The target is a holin from Enterobacterales, possibly one domain of the protein: MSLEFGEGLQALFFALVASGLSIWLRGLNSAINQLREEQARMRETFQLKADAVRDQEQIMSMLSDIKQSMERTTERIDRLISGTGGHG

The starting design is an 86-residue minibinder: SELEEAIQILSEIIPELEANAQNVQDKIEEFERKLAASSSSEDRARLRRNIFLMKKVRDQYRLGARLLKAIRRVLQRALAAERAAQ

A model of the two together, with the target as the first chain:
């Protein structure tokens, strides 16, 4: 018995999922990098007041937490795609 | 079992994405309060730029949560169909 329609549709579904997740991760990385680069740009352009330095420290602390969480999420998504993609 | 495992992984990730989105939202609200209290043109411009960029990050986390929820729904339907065939 052939399951070629089911296998073809399953493979297409996982390819679309992998593509969509890759695009999403790239968009998330781009947003994080824009915020990080803006902090660096502010430092280069101005001698920042104490309040601005504190705001920057808060943002960088948030970005550090985000980076750690993103690494774990990416690993889990990769395992999901590798473990289920191409099987069915 | 593979479908069950995939659904479980997604179910663990989705709340993390939503929590991260909320943490960013909390920071946005803190910065919006600073903006409302600020009278310095330079400070206001800096705050607006930071808020704008933080909103982009928040929106990406929210999008990710919605994307993974949609994927999980498809897998749950597939699991239900698999169980009905047994």
């Amino acid at each position: 018995m052939s399951l070629e329609f089911g296998e073809g549709l399953q493979a297409l579904f996982f390819a679309l999922v992998a593509s969509g997740l890759s695009i999403w991760l790239r968009g998330l990385n781009s947003a994080i990098n824009q915020l990080r680069e803006e902090q660096a740009r502010m430092r280069e352009t101005f001698q920042l007041k104490a309040d601005a330095v504190r705001d920057q420290e808060q943002i960088m602390s948030m970005l550090s937490d985000i980076k750690q969480s993103m690494e774990r999420t990416t690993e889990r998504i990769d395992r999901l795609i590798s473990g289920t993609g191409g099987h069915g | 079992s593979e479908l069950e495992e995939a659904i479980q992984i997604l179910s663990e990730i989705i709340p993390e994405l939503e929590a991260n989105a909320q943490n960013v939202q909390d920071k946005i609200e803190e910065f919006e309060r600073k903006l409302a209290a600020s009278s310095s043109s330079e400070d206001r411009a800096r705050l607006r730029r930071n808020i704008f960029l933080m909103k982009k990050v928040r929106d990406q986390y929210r999008l990710g949560a919605r994307l993974l929820k949609a994927i999980r729904r498809v897998l749950q339907r597939a699991l239900a169909a698999e169980r009905a065939a047994q």

The binder lays two helices against a largely helical site. Its first helix runs past target Leu80, Arg76, Ser69, Met62 and Asp55. Its second passes target Lys49, Met42, Glu38 and Leu35, then reaches a hydrophobic stretch at Leu28, Trp24, Val17 and Phe13. All structures here are models, and the effects on binding are estimates that no experiment has checked. Each candidate is built on and compared with the current lead, the best design so far.

The first candidate pairs Lys34Asn with Leu53Thr and is predicted to be very harmful. Binder Lys34 had a salt bridge to target Asp55 and a hydrogen bond to Gln58, and asparagine keeps neither. Binder Leu53 rested against target Gln34, Leu35 and Glu38, while the smaller threonine reaches only Leu35. Either loss could matter, and the starting design remains the lead.

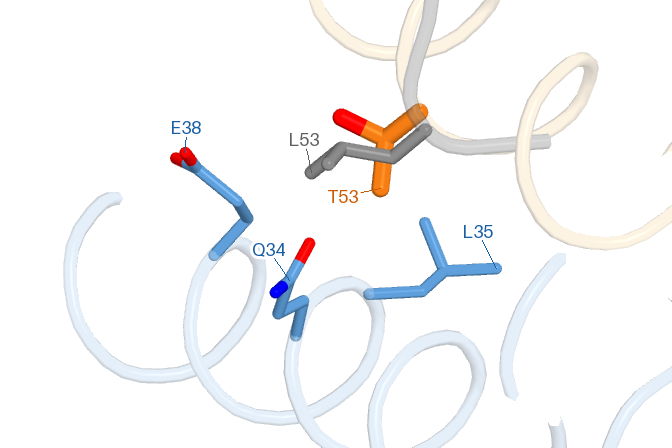
Leu53Thr beside target Gln34, Leu35 and Glu38, with the old side chain gray, the new one orange and target residues blue. In every panel, a dashed line is a polar contact in that particular model; only those that persist from model to model count as bonds in the text.

Leu68His, in the second helix, is predicted to be beneficial. The leucine only grazed target Leu21, whereas histidine lies against both Leu21 and Trp24. Its flat ring may suit the neighboring tryptophan better than a branched chain does. This candidate becomes the current lead.

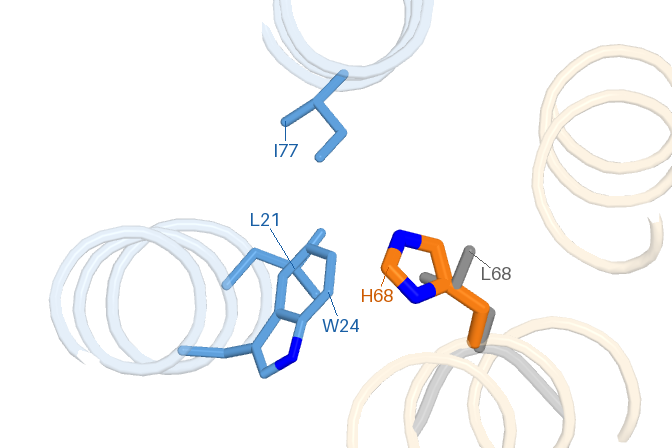
Leu68His with target Leu21, Trp24 and Ile77.

With Ala6Arg and Arg48Lys, the design is expected to be a stronger binder. Alanine, early in the first helix, scarcely reached the target. Arginine extends along target Phe14 and Leu80 and hydrogen bonds to the Leu80 backbone. Binder position 48 has no lasting contact either way, so Arg6 is the likelier cause, though it is not tested alone. Both substitutions are kept.

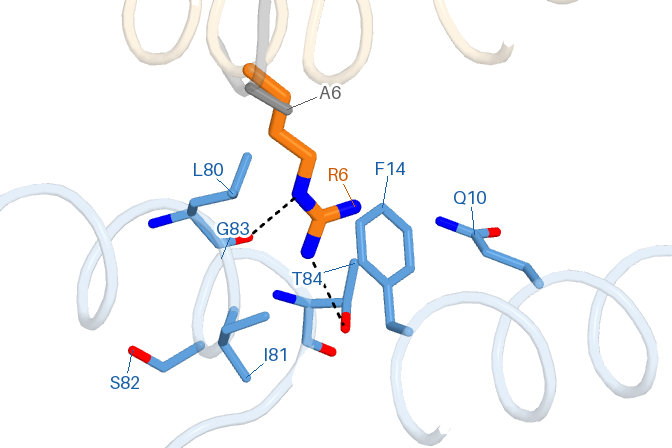
Ala6Arg near target Phe14 and Leu80 through Thr84.

Gln60Arg is predicted to be neutral. Arginine preserves the backbone hydrogen bond to target Trp24 and the contacts with Gly27 and Leu28, but loses glutamine's hydrogen bond to the Leu28 backbone. That bond therefore seems dispensable. As with any tie, the current lead stays.

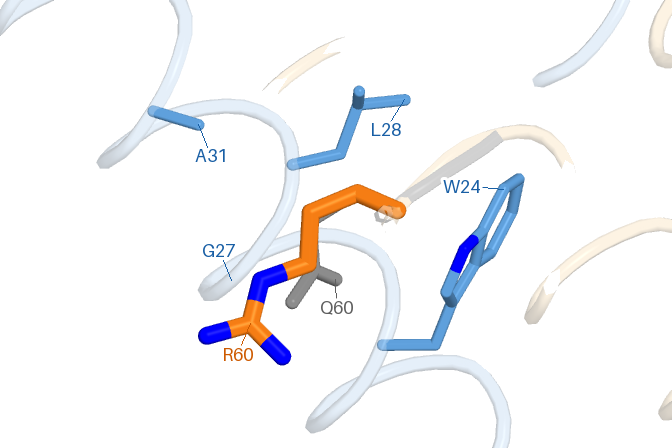
Gln60Arg with target Trp24, Gly27, Leu28 and Ala31.

A candidate carrying Lys27Tyr and His68Tyr is inferior by the score and is set aside. Binder Tyr27 meets target Gln58 and Met62 as lysine did. Binder Tyr68 touches target Leu21 and Ile77 as well as Trp24, but nearby binder Ile71 loses Leu21. The larger ring may crowd its neighbors, although either tyrosine could be responsible.

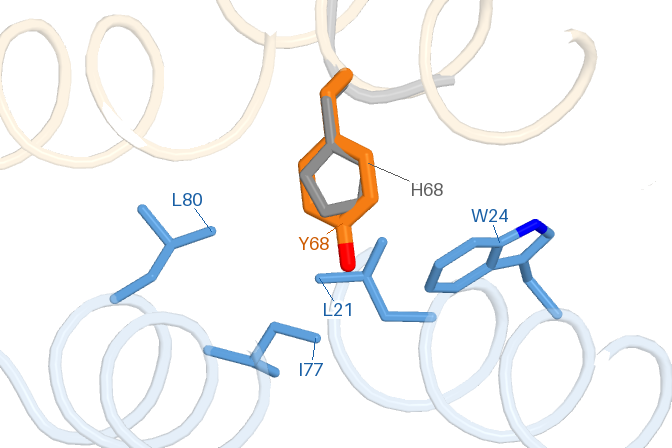
His68Tyr among target Leu21, Trp24, Ile77 and Leu80.

Lys34His is predicted to be harmless, with no gain. Histidine gives up the salt bridge to target Asp55 and the hydrogen bond to Gln58. Since this costs so little, Leu53Thr becomes the main suspect in the first candidate.

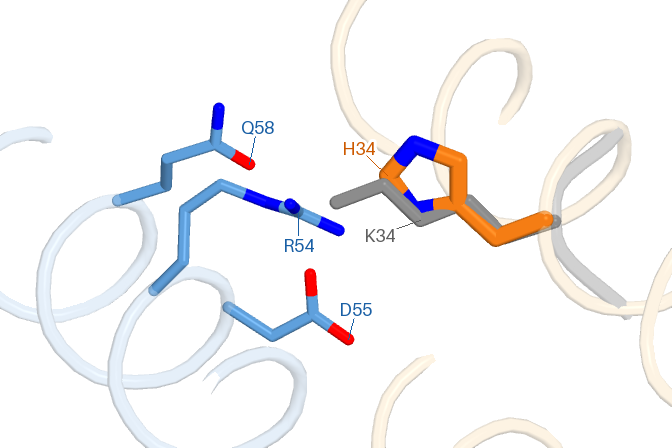
Lys34His beside target Arg54, Asp55 and Gln58.

Leu63Tyr leaves the score about where it was. Both side chains lean on target Trp24, while binder Leu67 shifts from that tryptophan to target Leu21. An aromatic ring here appears to rearrange the packing without improving it.

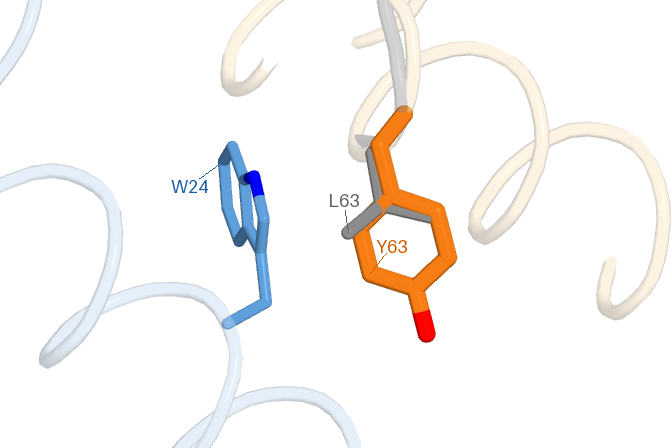
Leu63Tyr next to target Trp24.

The substitution Leu10Met is predicted to be deleterious and is dropped. Both residues contact target Leu80 from the first helix, so the contacts do not explain the result. Possibly the more flexible methionine pays a higher price to settle into the same space.

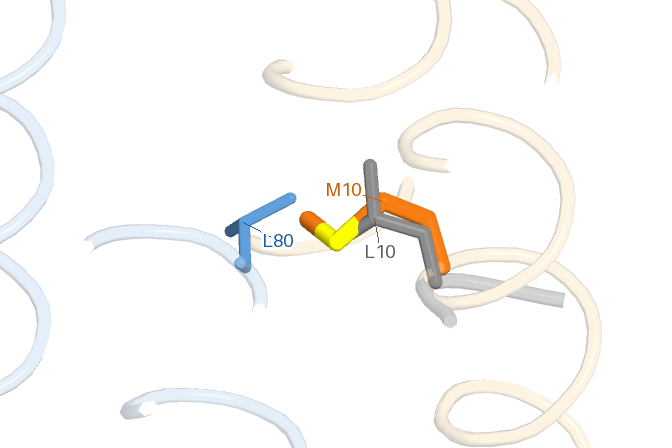
Leu10Met next to target Leu80.

Combining Lys34Thr with Met54Trp is expected to give a weaker binder, so neither is kept. Threonine lets go of target Asp55 and Gln58. Tryptophan retains methionine's contacts with target Leu35 and Met62 and adds Ile59 and Leu63, while binder Glu12 loses its salt bridge to target Arg76. Because position 34 tolerated histidine, the likelier problem is a bulky ring disturbing how the helices sit.

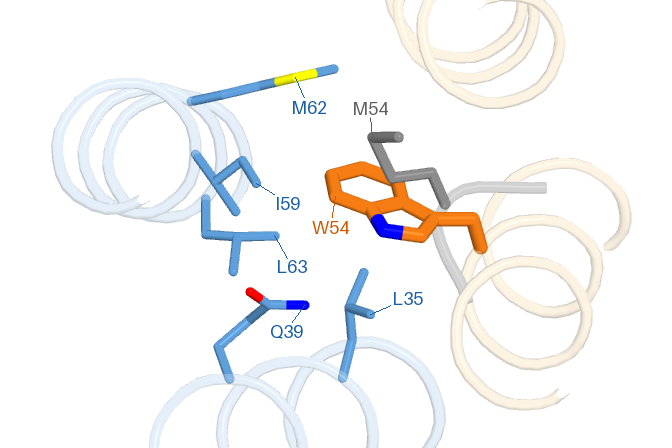
Met54Trp among target Leu35, Gln39, Ile59, Met62 and Leu63.

For Glu30Gln with Gln60Asn, the predicted effect is neutral. Binder positions 30 and 34 both lose hydrogen bonds to target Gln58. The shorter Asn60 retains only the backbone bond to target Trp24 and contact with Leu28. The lost polar links may be worth little because water can replace them.

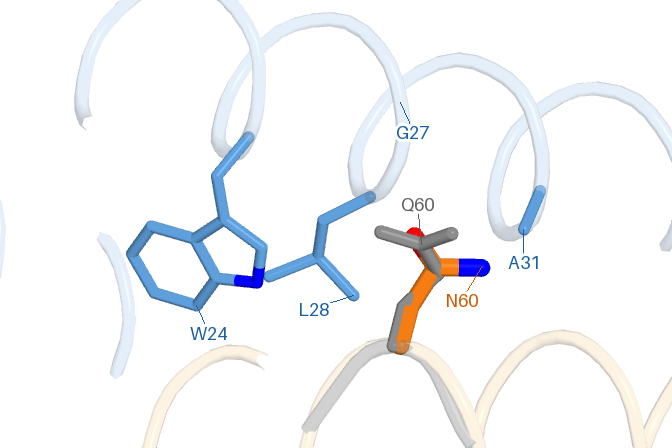
Gln60Asn with target Trp24, Gly27, Leu28 and Ala31.

Lys27Val is neither superior nor inferior by the score. Lysine lay along target Gln58 and Met62, and valine holds on to Met62 alone. A short hydrocarbon side chain seems sufficient here, with no need for a positive charge.

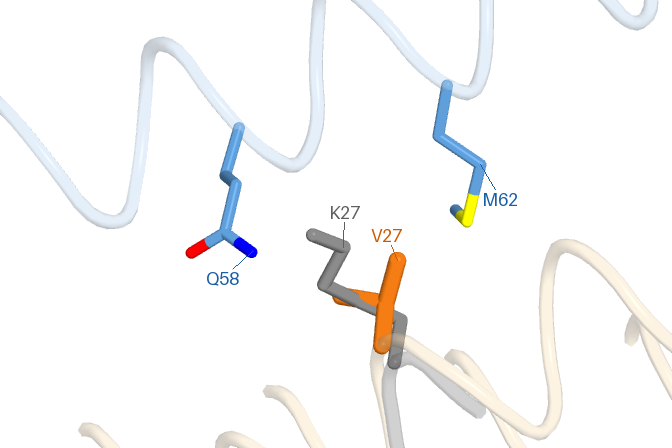
Lys27Val beside target Gln58 and Met62.

Together, Phe31Arg and Lys34Leu are predicted to be harmless. Leucine at 34 makes no stable contact, but arginine at 31 takes over the salt bridge to target Asp55 and the hydrogen bond to Gln58, while touching Ile59 as phenylalanine did. The polar interactions move by one helical turn with no apparent advantage.

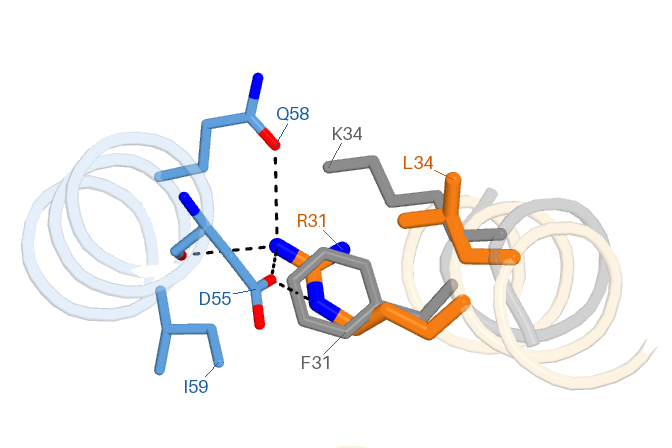
Phe31Arg and Lys34Leu with target Asp55, Gln58 and Ile59.

The candidate with Asn20Thr and Glu30Leu scores about level with the current lead. In the first helix, Asn20 hydrogen bonded to target Ser69 and Glu30 to target Gln58, and their replacements only brush those partners. Neither bond appears essential.

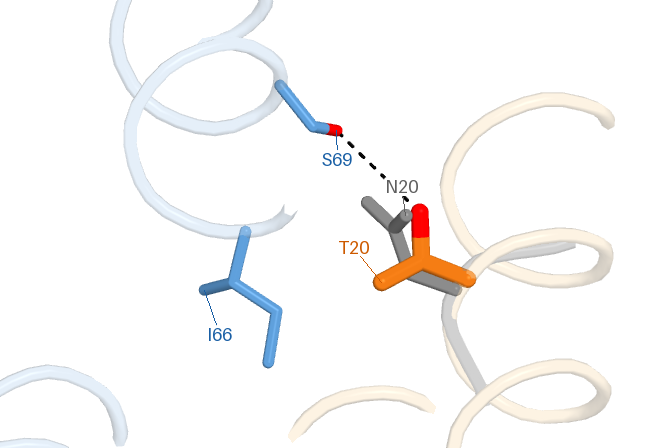
Asn20Thr near target Ile66 and Ser69.

Arg6Tyr plus His68Met is predicted to be harmful, and the current lead stands. Tyrosine keeps target Leu80 but trades Phe14 for Gly83 and Thr84, moving its hydrogen bond to the Gly83 backbone. Binder Ile9 also loses target Arg79 and Leu80. Methionine touches target Leu21, Trp24 and Ile77, as Tyr68 did. The blame cannot be divided between the two positions.

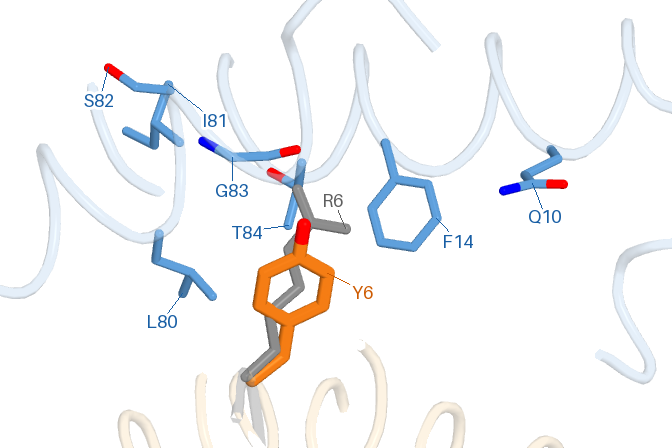
Arg6Tyr near target Phe14 and Leu80 through Thr84.

Arg46Val and Tyr61Leu, both in the second helix, are jointly predicted to be helpful. Valine keeps target Met42 and exchanges Ala52 for target Phe46, a natural partner for a nonpolar side chain. Leucine holds tyrosine's contacts with target Leu28 and Ile66. Binder Ile13, Leu17 and Asn20 gain contact with target Thr73, Met70 and Ile66 respectively, while links to target Gln58 are lost. Smaller side chains may let the helices settle closer, but neither is tested alone. Both enter the current lead.

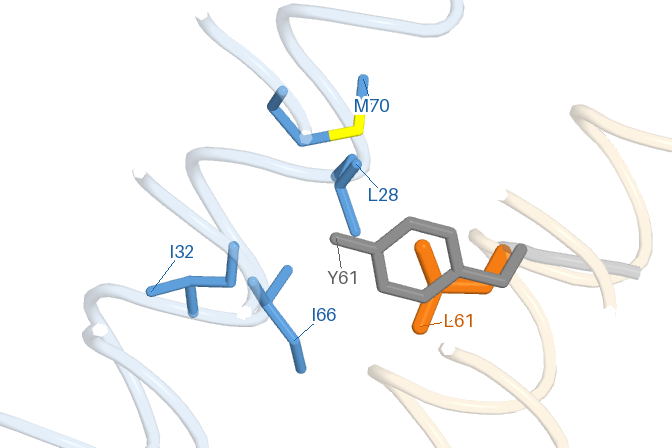
Tyr61Leu among target Leu28, Ile32, Ile66 and Met70.

Adding Ser40Glu and Leu61Ala is predicted to be neutral. From the binder's loop, glutamate forms a salt bridge with target Lys49, which serine hardly reached. Alanine loses target Ile66 and nearly all contact with Leu28. A gain may offset a loss, or both effects may be small.

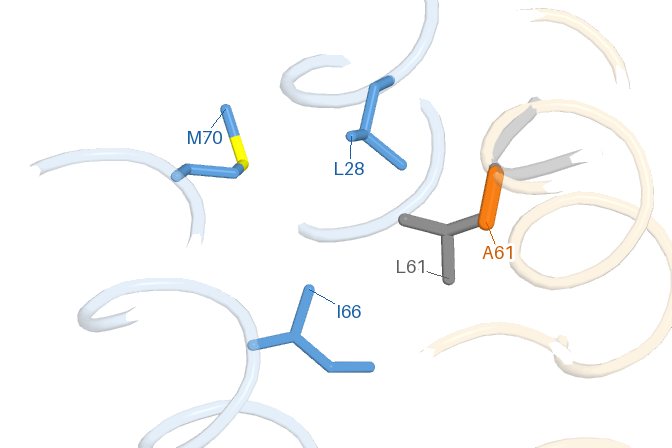
Leu61Ala with target Leu28, Ile66 and Met70.

Glu2Leu with Glu82Phe is expected to bind about as well as the current lead. Leucine rests on target Gly83, which glutamate only skimmed, and binder position 82 has no steady partner before or after. These positions near the binder's ends seem to have little influence.

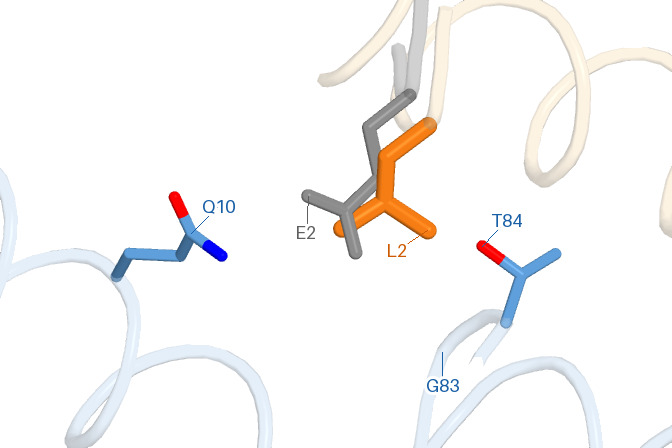
Glu2Leu near target Gln10, Gly83 and Thr84.

The pair Glu5Asn and Ile71Phe makes no clear difference to the score. Asparagine largely withdraws from target Thr84. Isoleucine touched target Val17 and Leu21, whereas phenylalanine meets Phe13, Phe14, Val17 and Leu80, and binder His68 also loses target Leu21. The ring's wider reach may merely compensate for what is surrendered.

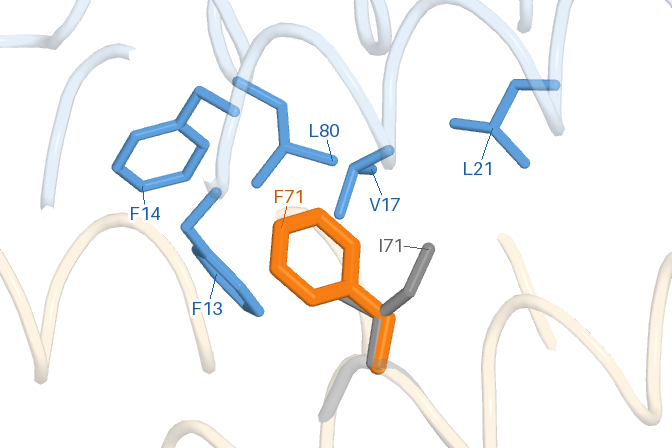
Ile71Phe among target Phe13, Phe14, Val17, Leu21 and Leu80.

The best design overall carries Ala6Arg, Arg46Val, Arg48Lys, Tyr61Leu and Leu68His. Its interface is modeled with confidence, and it is far superior to the starting design by the score.

Its sequence is: SELEERIQILSEIIPELEANAQNVQDKIEEFERKLAASSSSEDRAVLKRNIFLMKKVRDQLRLGARLHKAIRRVLQRALAAERAAQ

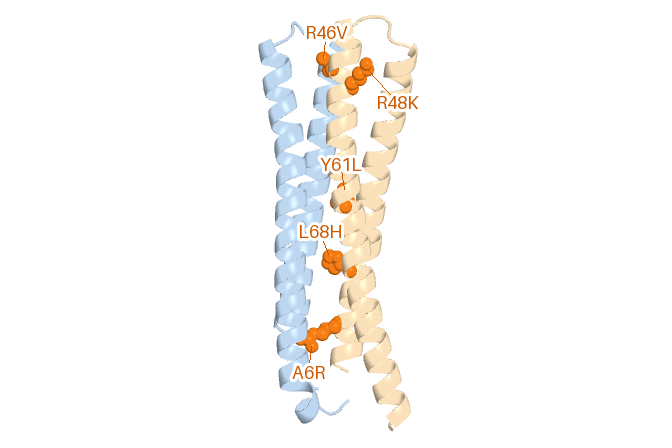
The final complex, with the target pale blue, the binder pale orange and side chains that differ from the start as orange spheres.

Against this holin, the predictions favor well-fitted, mostly nonpolar packing along both binder helices. The clearest single preferences are histidine at 68, against target Leu21 and Trp24, and leucine over methionine at 10, against target Leu80. Evidence from paired substitutions supports a long arginine at 6 that reaches target Phe14 and the Leu80 backbone, compact nonpolar residues at 46 and 61, and leucine at 53 across target Gln34, Leu35 and Glu38. The polar contacts of binder positions 20, 30, 34 and 60 are more forgiving.

The predictions argue against methionine at 10 and, less certainly, against threonine at 53, tryptophan at 54, tyrosine at 6 or 27, and tyrosine or methionine at 68. They favor side chains that fit while preserving their neighbors' contacts over those that simply touch more of the target.